# Mutating a minibinder against a halobacterial IclR-type domain

The target was an IclR-type helix-turn-helix domain-containing protein from Halobacteria, possibly just one domain of it. The site was a largely helical surface mixing hydrophobic and charged side chains, next to an acidic C-terminal tail.

Target sequence: MTHRSAKIAAKAVEMSLRGEEFTVSDLARDESDPPSRQTIYRILDQLREDDWLVCEGDTWKPFVKPRMLADVDDDNDDTGRSIDLDW

Starting binder, 77 residues: SEEEELFSEEEVEELLKEMEELIEKLRKSNYKRYARILEFLIEELKENIDNPDMRDILYFVLLVFRDIVIEVLKKEQ

The two are predicted to dock like this:
């Protein structure tokens, strides 16, 4: 896997851990040198097969793995504010 | 440089040791959700050690969170 592809995949995983939905365009928008859209779709399909994501239409959403972490929310994590600001 | 080496098993091991230290610091500083995210990612990396693509993805995710966590812990000083 190339570095560019790994960065896009990591962004998708990061967004899913934050409970965010996204499109392929959302992933590519802020990258100065993104991989092709076809490559991005292949990456997202790998993440879908590994239970990170689900796709509805053109929108990718958190699935079992990131949702499991959100459901085990530790209410003592009051400093999660940094996550809300900088993700 | 244009070519980036994806990382070795030794690099993975070193990153995991660093993550364990950061988790300890996070828990002591009341950043429990960050600590749980790192723990989850570490377990996913270990479970996917034989899947090069997922291993590479999870390594980069850990690097992203490492940078976030380091900045957060720096501000607490």
């Amino acid at each position: 896997m190339t570095h560019r592809s790994a960065k896009i995949a990591a962004k998708a995983v990061e967004m899913s851990l934050r409970g965010e939905e996204f499109t392929v365009s959302d992933l590519a928008r802020d990258e100065s040198d993104p991989p092709s859209r076809q490559t991005i779709y292949r990456i997202l399909d790998q993440l879908r097969e590994d239970d990170w994501l689900v796709c509805e239409g053109d929108t990718w959403k958190p699935f079992v793995k990131p949702r499991m972490l959100a459901d085990v929310d530790d209410d003592n994590d009051d400093t999660g504010r940094s996550i809300d600001l900088d993700w | 440089s244009e070519e980036e080496e994806l990382f070795s098993e030794e690099e993975v091991e070193e990153l995991l040791k660093e993550m364990e230290e950061l988790i300890e610091k996070l828990r002591k500083s009341n950043y429990k959700r960050y600590a749980r995210i790192l723990e989850f990612l570490i377990e996913e990396l270990k479970e996917n050690i034989d899947n090069p693509d997922m291993r590479d993805i999870l390594y980069f995710v850990l690097l992203v969170f490492r940078d976030i966590v380091i900045e957060v812990l720096k501000k607490e000083q």

Nothing was tested at the bench, so every structure and binding outcome here is a computed prediction. The binder initially met the target mainly through its second and third helices. All mutations were in the binder, and each variant was built on and compared with the baseline, meaning the best design up to then.

## Leu6 to Arg, Tyr31 to Trp

The binder bearing arginine in place of Leu6 and tryptophan in place of Tyr31 was predicted to perform like the baseline. Both were loop positions. Arg6 gave up leucine's contact with target Met1, while Trp31 lay against target Arg81, where tyrosine had only grazed target Ser82. The binder also shifted, with no net benefit, and neither mutation was kept.

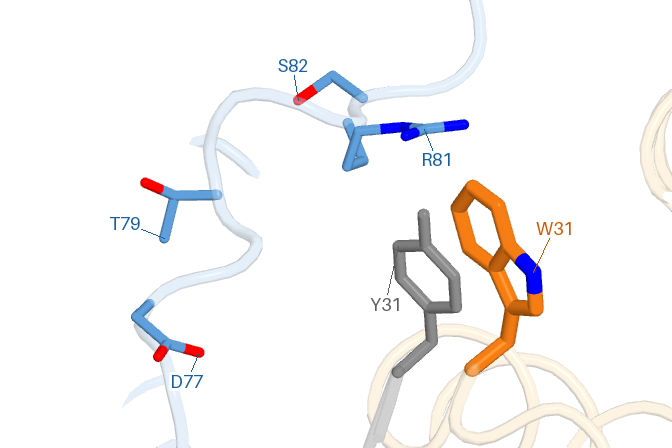
Tryptophan in place of Tyr31 near target Arg81 and Ser82, with the old side chain gray, the new one orange and target residues blue. In every panel, a dashed line is a polar contact in that particular model; the text goes by what most predictions agree on, which may be fewer bonds.

## Glu20 to Arg, Val64 to Asn

I'd call arginine in place of Glu20, with asparagine in place of Val64, a predicted winner. In helix 3, valine had hardly reached target Glu14, whereas asparagine hydrogen-bonded to it. An amide plausibly suits a carboxylate better than methyl groups do. Position 20, in helix 1, had no stable contact either way, though its charge reversal could have helped against an acidic target. Both entered the baseline.

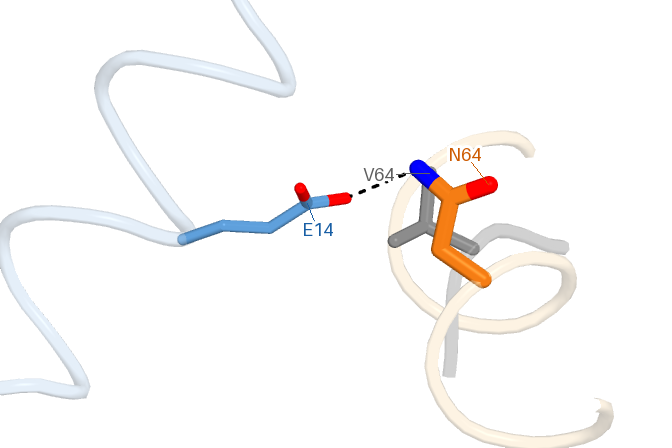
Asparagine in place of Val64, with target Glu14.

## Glu44 to Ala, Phe65 to Leu

The sequence containing alanine in place of Glu44 and leucine in place of Phe65 bound with about unchanged tightness in the model. Ala44, in helix 2, lost the salt bridge to target Lys65 and touched target Trp52. Leu65 preserved phenylalanine's contact with target Trp87. A new salt bridge between binder Arg33 and target Asp73 may have compensated. The baseline stood.

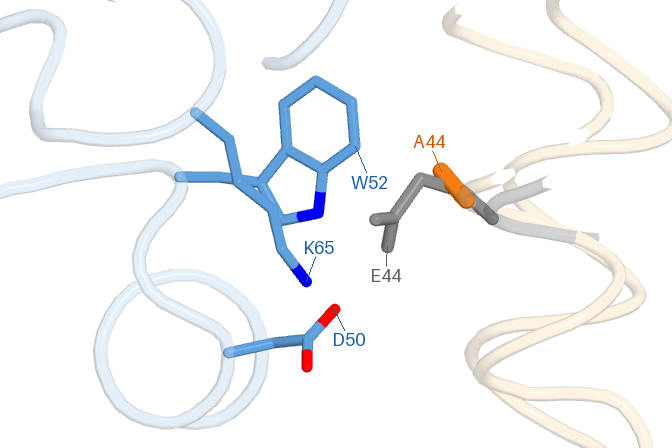
Alanine in place of Glu44, with target Asp50, Trp52 and Lys65.

## Tyr31 to Leu, Ile37 to Lys

Modeled here were leucine in place of Tyr31 and lysine in place of Ile37, which appeared to leave binding unaffected. Tyrosine had rested on target Arg81 and Ile83, and leucine only brushed the latter. Lys37, in helix 2, retained contact with target Leu69 and reached target Trp87, its long aliphatic stem perhaps standing in for isoleucine. Neither was adopted.

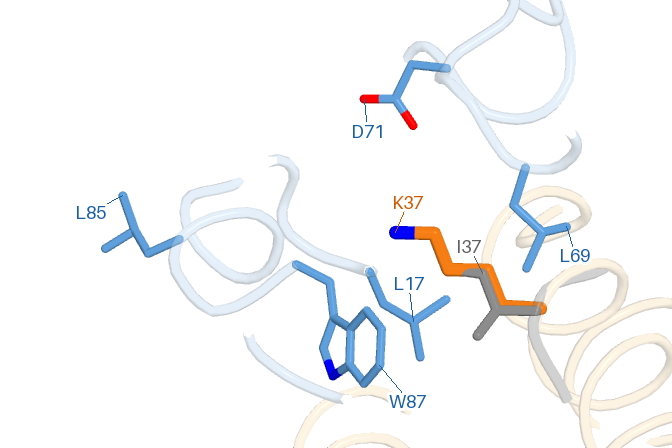
Lysine in place of Ile37, with target Leu69 and Trp87.

## Tyr34 to Phe, Ile57 to Leu

The binder bearing phenylalanine in place of Tyr34 and leucine in place of Ile57 underperformed the baseline in the prediction. Phe34 still lay against target Ile83 and Leu85 but, lacking a hydroxyl, lost the hydrogen bond to the backbone of target Asp84. Leu57, in helix 3, stayed on target Ala9 while trading target Met1 for Val13. Either conservative swap could have been costly, and both were dropped.

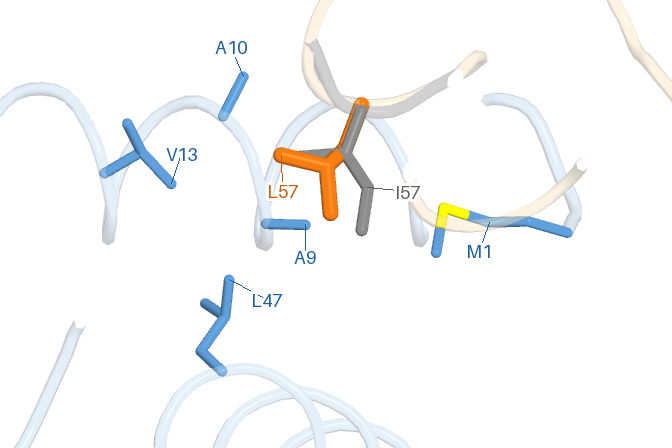
Leucine in place of Ile57, with target Met1, Ala9 and Val13.

## Asn30 to Gly, Val61 to Ala

I'd call glycine in place of Asn30, with alanine in place of Val61, a winner for predicted binding. Gly30 lost a backbone hydrogen bond to target Arg81 and merely skimmed target Thr79. Ala61 stayed against target Ala10 and Val13 but released target Glu14, which binder Phe65 now touched. A smaller side chain may have let the helices settle together, though the pair's effects were not separated. Both were carried forward.

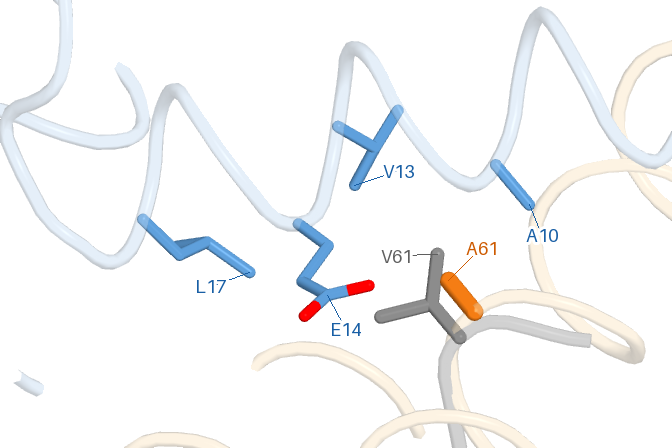
Alanine in place of Val61, with target Ala10, Val13 and Glu14.

## Gly30 to Gln, Phe40 to Leu

The sequence containing glutamine in place of Gly30 and leucine in place of Phe40 was predicted to bind about as tightly as the baseline. Gln30 found no lasting partner. In helix 2, Phe40 had spanned target Trp52, Lys65, Met68 and Leu69. Leucine held only Trp52 and Leu69, apparently enough of this hydrophobic patch. The baseline did not change.

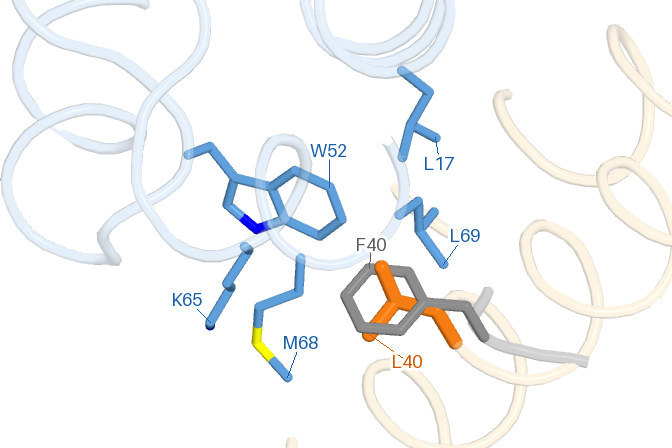
Leucine in place of Phe40, with target Trp52, Lys65, Met68 and Leu69.

## Lys32 to Tyr, Phe40 to Leu

This model combined tyrosine in place of Lys32 with leucine in place of Phe40, and binding appeared unaffected. Position 32, at the start of helix 2, exchanged target Thr79 for Asp75. Leu40 again kept target Trp52 and Leu69, strengthening the inference that an aromatic ring was optional there. Neither mutation was retained.

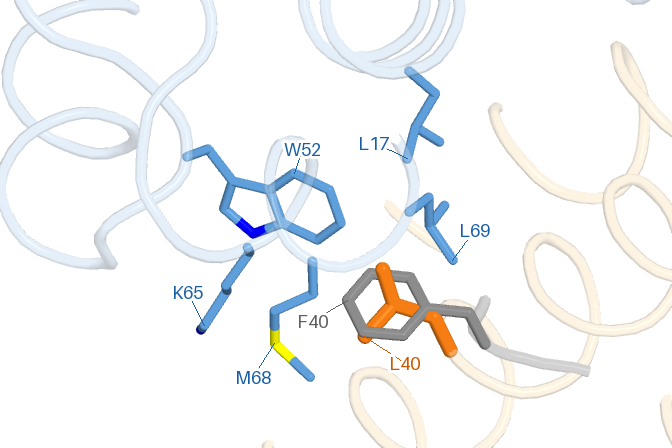
Leucine in place of Phe40, beside target Trp52 and Leu69.

## Tyr31 to His, Glu44 to Lys

The binder bearing histidine in place of Tyr31 and lysine in place of Glu44 was computed to match the baseline. His31 lost a faint contact with target Thr79. Lys44 stayed on target Trp52, giving up the salt bridge to target Lys65 but also glutamate's unfavorable proximity to target Asp50. Those effects may have canceled, although the binder also moved. The baseline stayed.

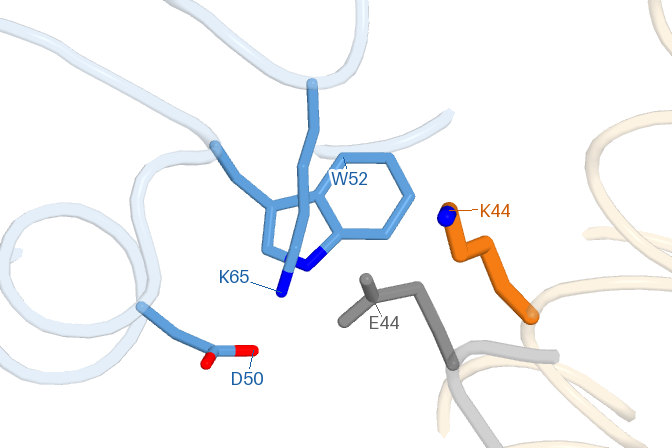
Lysine in place of Glu44, with target Asp50, Trp52 and Lys65.

## Phe40 to Val, Glu44 to Ile

I'd call valine in place of Phe40, with isoleucine in place of Glu44, a loser by a wide predicted margin. Val40 reached only target Leu69, while Ile44 touched target Trp52 and Lys65 without a salt bridge. Since alanine and lysine had been tolerated at 44, I suspect valine was too short at 40. Placing β-branched residues a turn apart could also have weakened helix 2. Both were discarded.

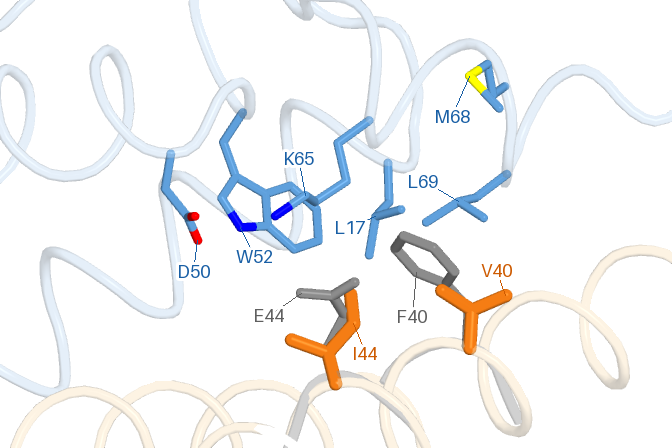
Valine in place of Phe40 and isoleucine in place of Glu44, with target Trp52, Lys65 and Leu69.

## Phe40 to Trp, Asp56 to Asn

The sequence containing tryptophan in place of Phe40 and asparagine in place of Asp56 was predicted to bind more loosely. Trp40 kept target Trp52, Lys65 and Leu69 but lost Met68, and binder Glu44 no longer leaned on target Trp52 and Lys65. The bigger ring may have crowded the patch. Asn56, in helix 3, still grazed target Ala6 but no longer Met1. Neither went forward.

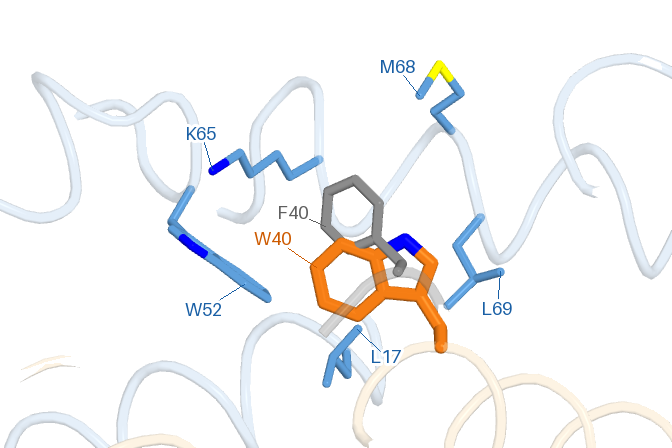
Tryptophan in place of Phe40, with target Trp52, Lys65, Met68 and Leu69.

## Arg33 to Asp, Met54 to Tyr

Modeled next were aspartate in place of Arg33 and tyrosine in place of Met54, which appeared to impair binding. Arg33, in helix 2, had hydrogen-bonded to the backbone of target Leu69 and rested on target Ile83 and Trp87. Aspartate touched only target Leu85, and its charge probably suited the acidic tail poorly. Tyr54 left target Leu47 for Asp50 and Trp52, and hydrogen-bonded to target Trp52 and Lys65. Despite those bonds, the pair was rejected.

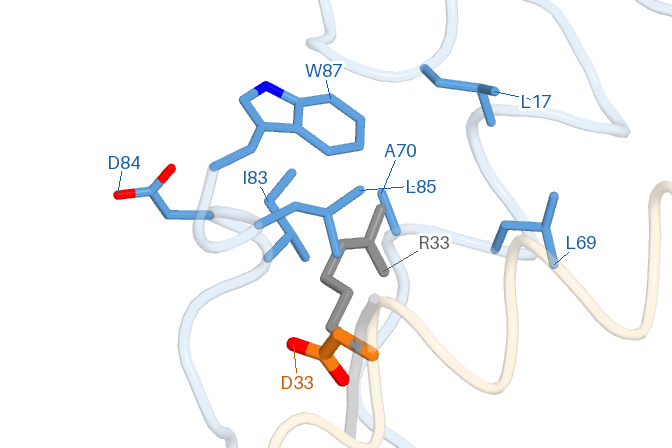
Aspartate in place of Arg33, with target Leu69, Ile83, Leu85 and Trp87.

## Glu4 to Leu, Ile68 to Arg

The binder bearing leucine in place of Glu4 and arginine in place of Ile68 fell below the baseline in predicted binding. Leu4, in the opening loop, made a new, glancing contact with target Met1. Position 68, in helix 3, swapped light contacts with target Glu14 and Arg18 for target Trp87. Binder Phe65 likewise left target Glu14 and Leu17 for Trp87, suggesting a looser hold on the target's first helix. Both were set aside.

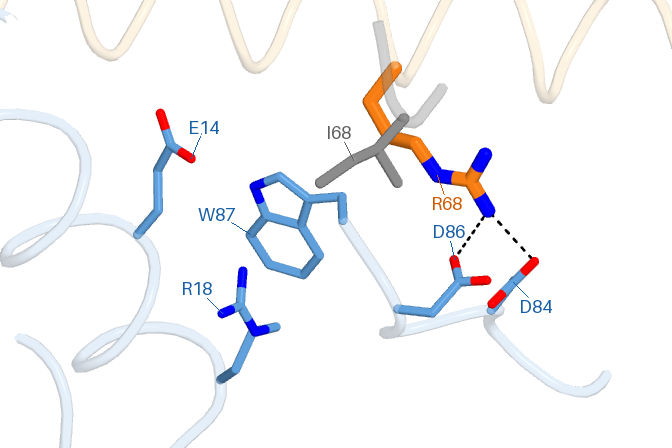
Arginine in place of Ile68, with target Glu14, Arg18 and Trp87.

## Met54 to Phe, Leu58 to Ile

I'd call phenylalanine in place of Met54, with isoleucine in place of Leu58, neutral for predicted binding. In helix 3, Phe54 moved from target Leu47 to Asp50, and position 58 remained at the fringe of target Trp52. A ring at 54 thus seemed tolerable, pointing toward Asp33 as the earlier problem without excluding tyrosine's hydroxyl. The baseline held.

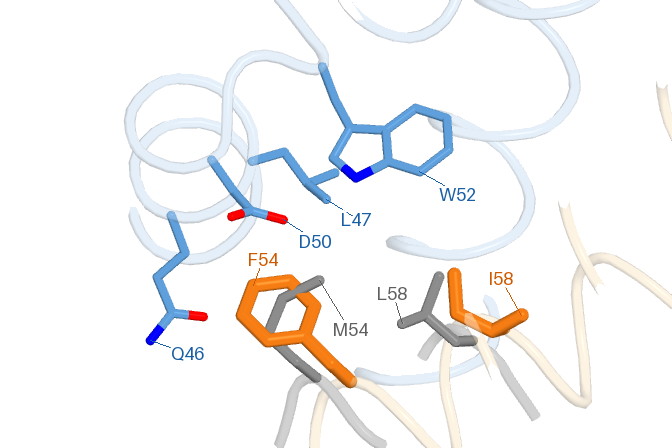
Phenylalanine in place of Met54 and isoleucine in place of Leu58, with target Leu47, Asp50 and Trp52.

## Lys32 to Arg, Ala35 to Arg

The sequence containing arginine in place of both Lys32 and Ala35 bound more tightly in the model. Position 32 went from resting on target Thr79 to brushing target Asp73, Asn76 and Asp78, while position 35 had no persistent contact before or after. These contacts explain little, though extra positive charge near the acidic tail may have helped. Both joined the baseline.

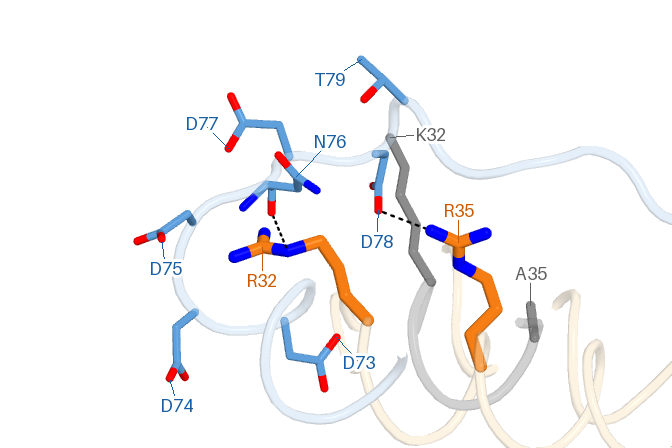
Arginines in place of Lys32 and Ala35, with target Asp73 through Thr79.

## Glu39 to Phe, Glu43 to Arg

This variant modeled phenylalanine in place of Glu39 and arginine in place of Glu43, and it appeared to weaken binding. Neither helix 2 glutamate had held the target. Phe39 gained target Leu85, while Arg43 found no partner. Elsewhere, binder Met54 lost target Leu47 and binder Asp56 lost target Met1, which may have outweighed the added contacts. Neither mutation was kept.

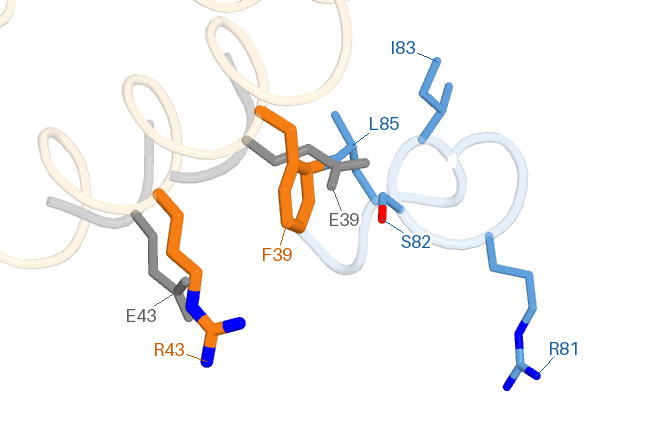
Phenylalanine in place of Glu39 and arginine in place of Glu43, with target Ile83 and Leu85.

## The resulting design

The best design carried Arg20, Gly30, Arg32, Arg35, Ala61 and Asn64. It was predicted to bind far better than the starting binder, with a confidently modeled interface.

Final sequence: SEEEELFSEEEVEELLKEMRELIEKLRKSGYRRYRRILEFLIEELKENIDNPDMRDILYFALLNFRDIVIEVLKKEQ

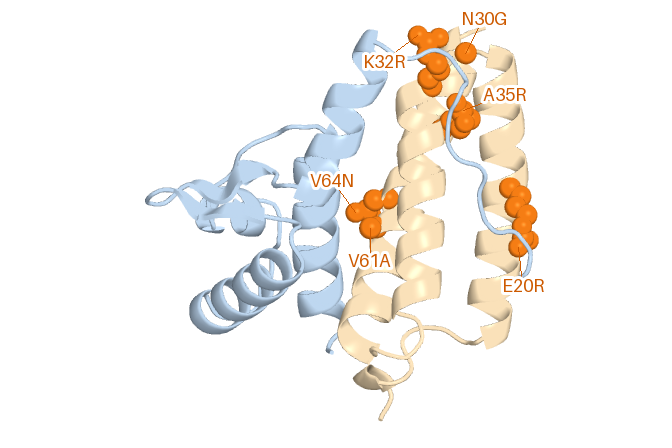
The final complex, with the target pale blue, the binder pale orange and side chains that differ from the start as orange spheres.

## What this target wants from a binder

Mutations came in pairs, so preferences at single positions remain inferences. The predictions favored laying binder helix 3 along the target's first helix: Ile57 against target Met1, Ala9 and Leu47, Phe60 against target His3 and Ala6, a small Ala61 against target Ala10 and Val13, a hydrogen-bonding Asn64 at target Glu14, and hydrophobic Phe65 and Ile68 alongside.

On helix 2, they favored phenylalanine or leucine at 40 to cover target Trp52 and Leu69, and arginines at 32, 33 and 35, with Arg33 forming a salt bridge to target Asp73. Binder positions 31 and 44 tolerated varied chemistry.

The predictions argued against valine or tryptophan at 40, aspartate at 33, arginine at 68, and combining Phe34 with Leu57 or Phe39 with Arg43. New contacts with the target's far tail did not reliably improve predicted binding, so I would protect the helical packing first.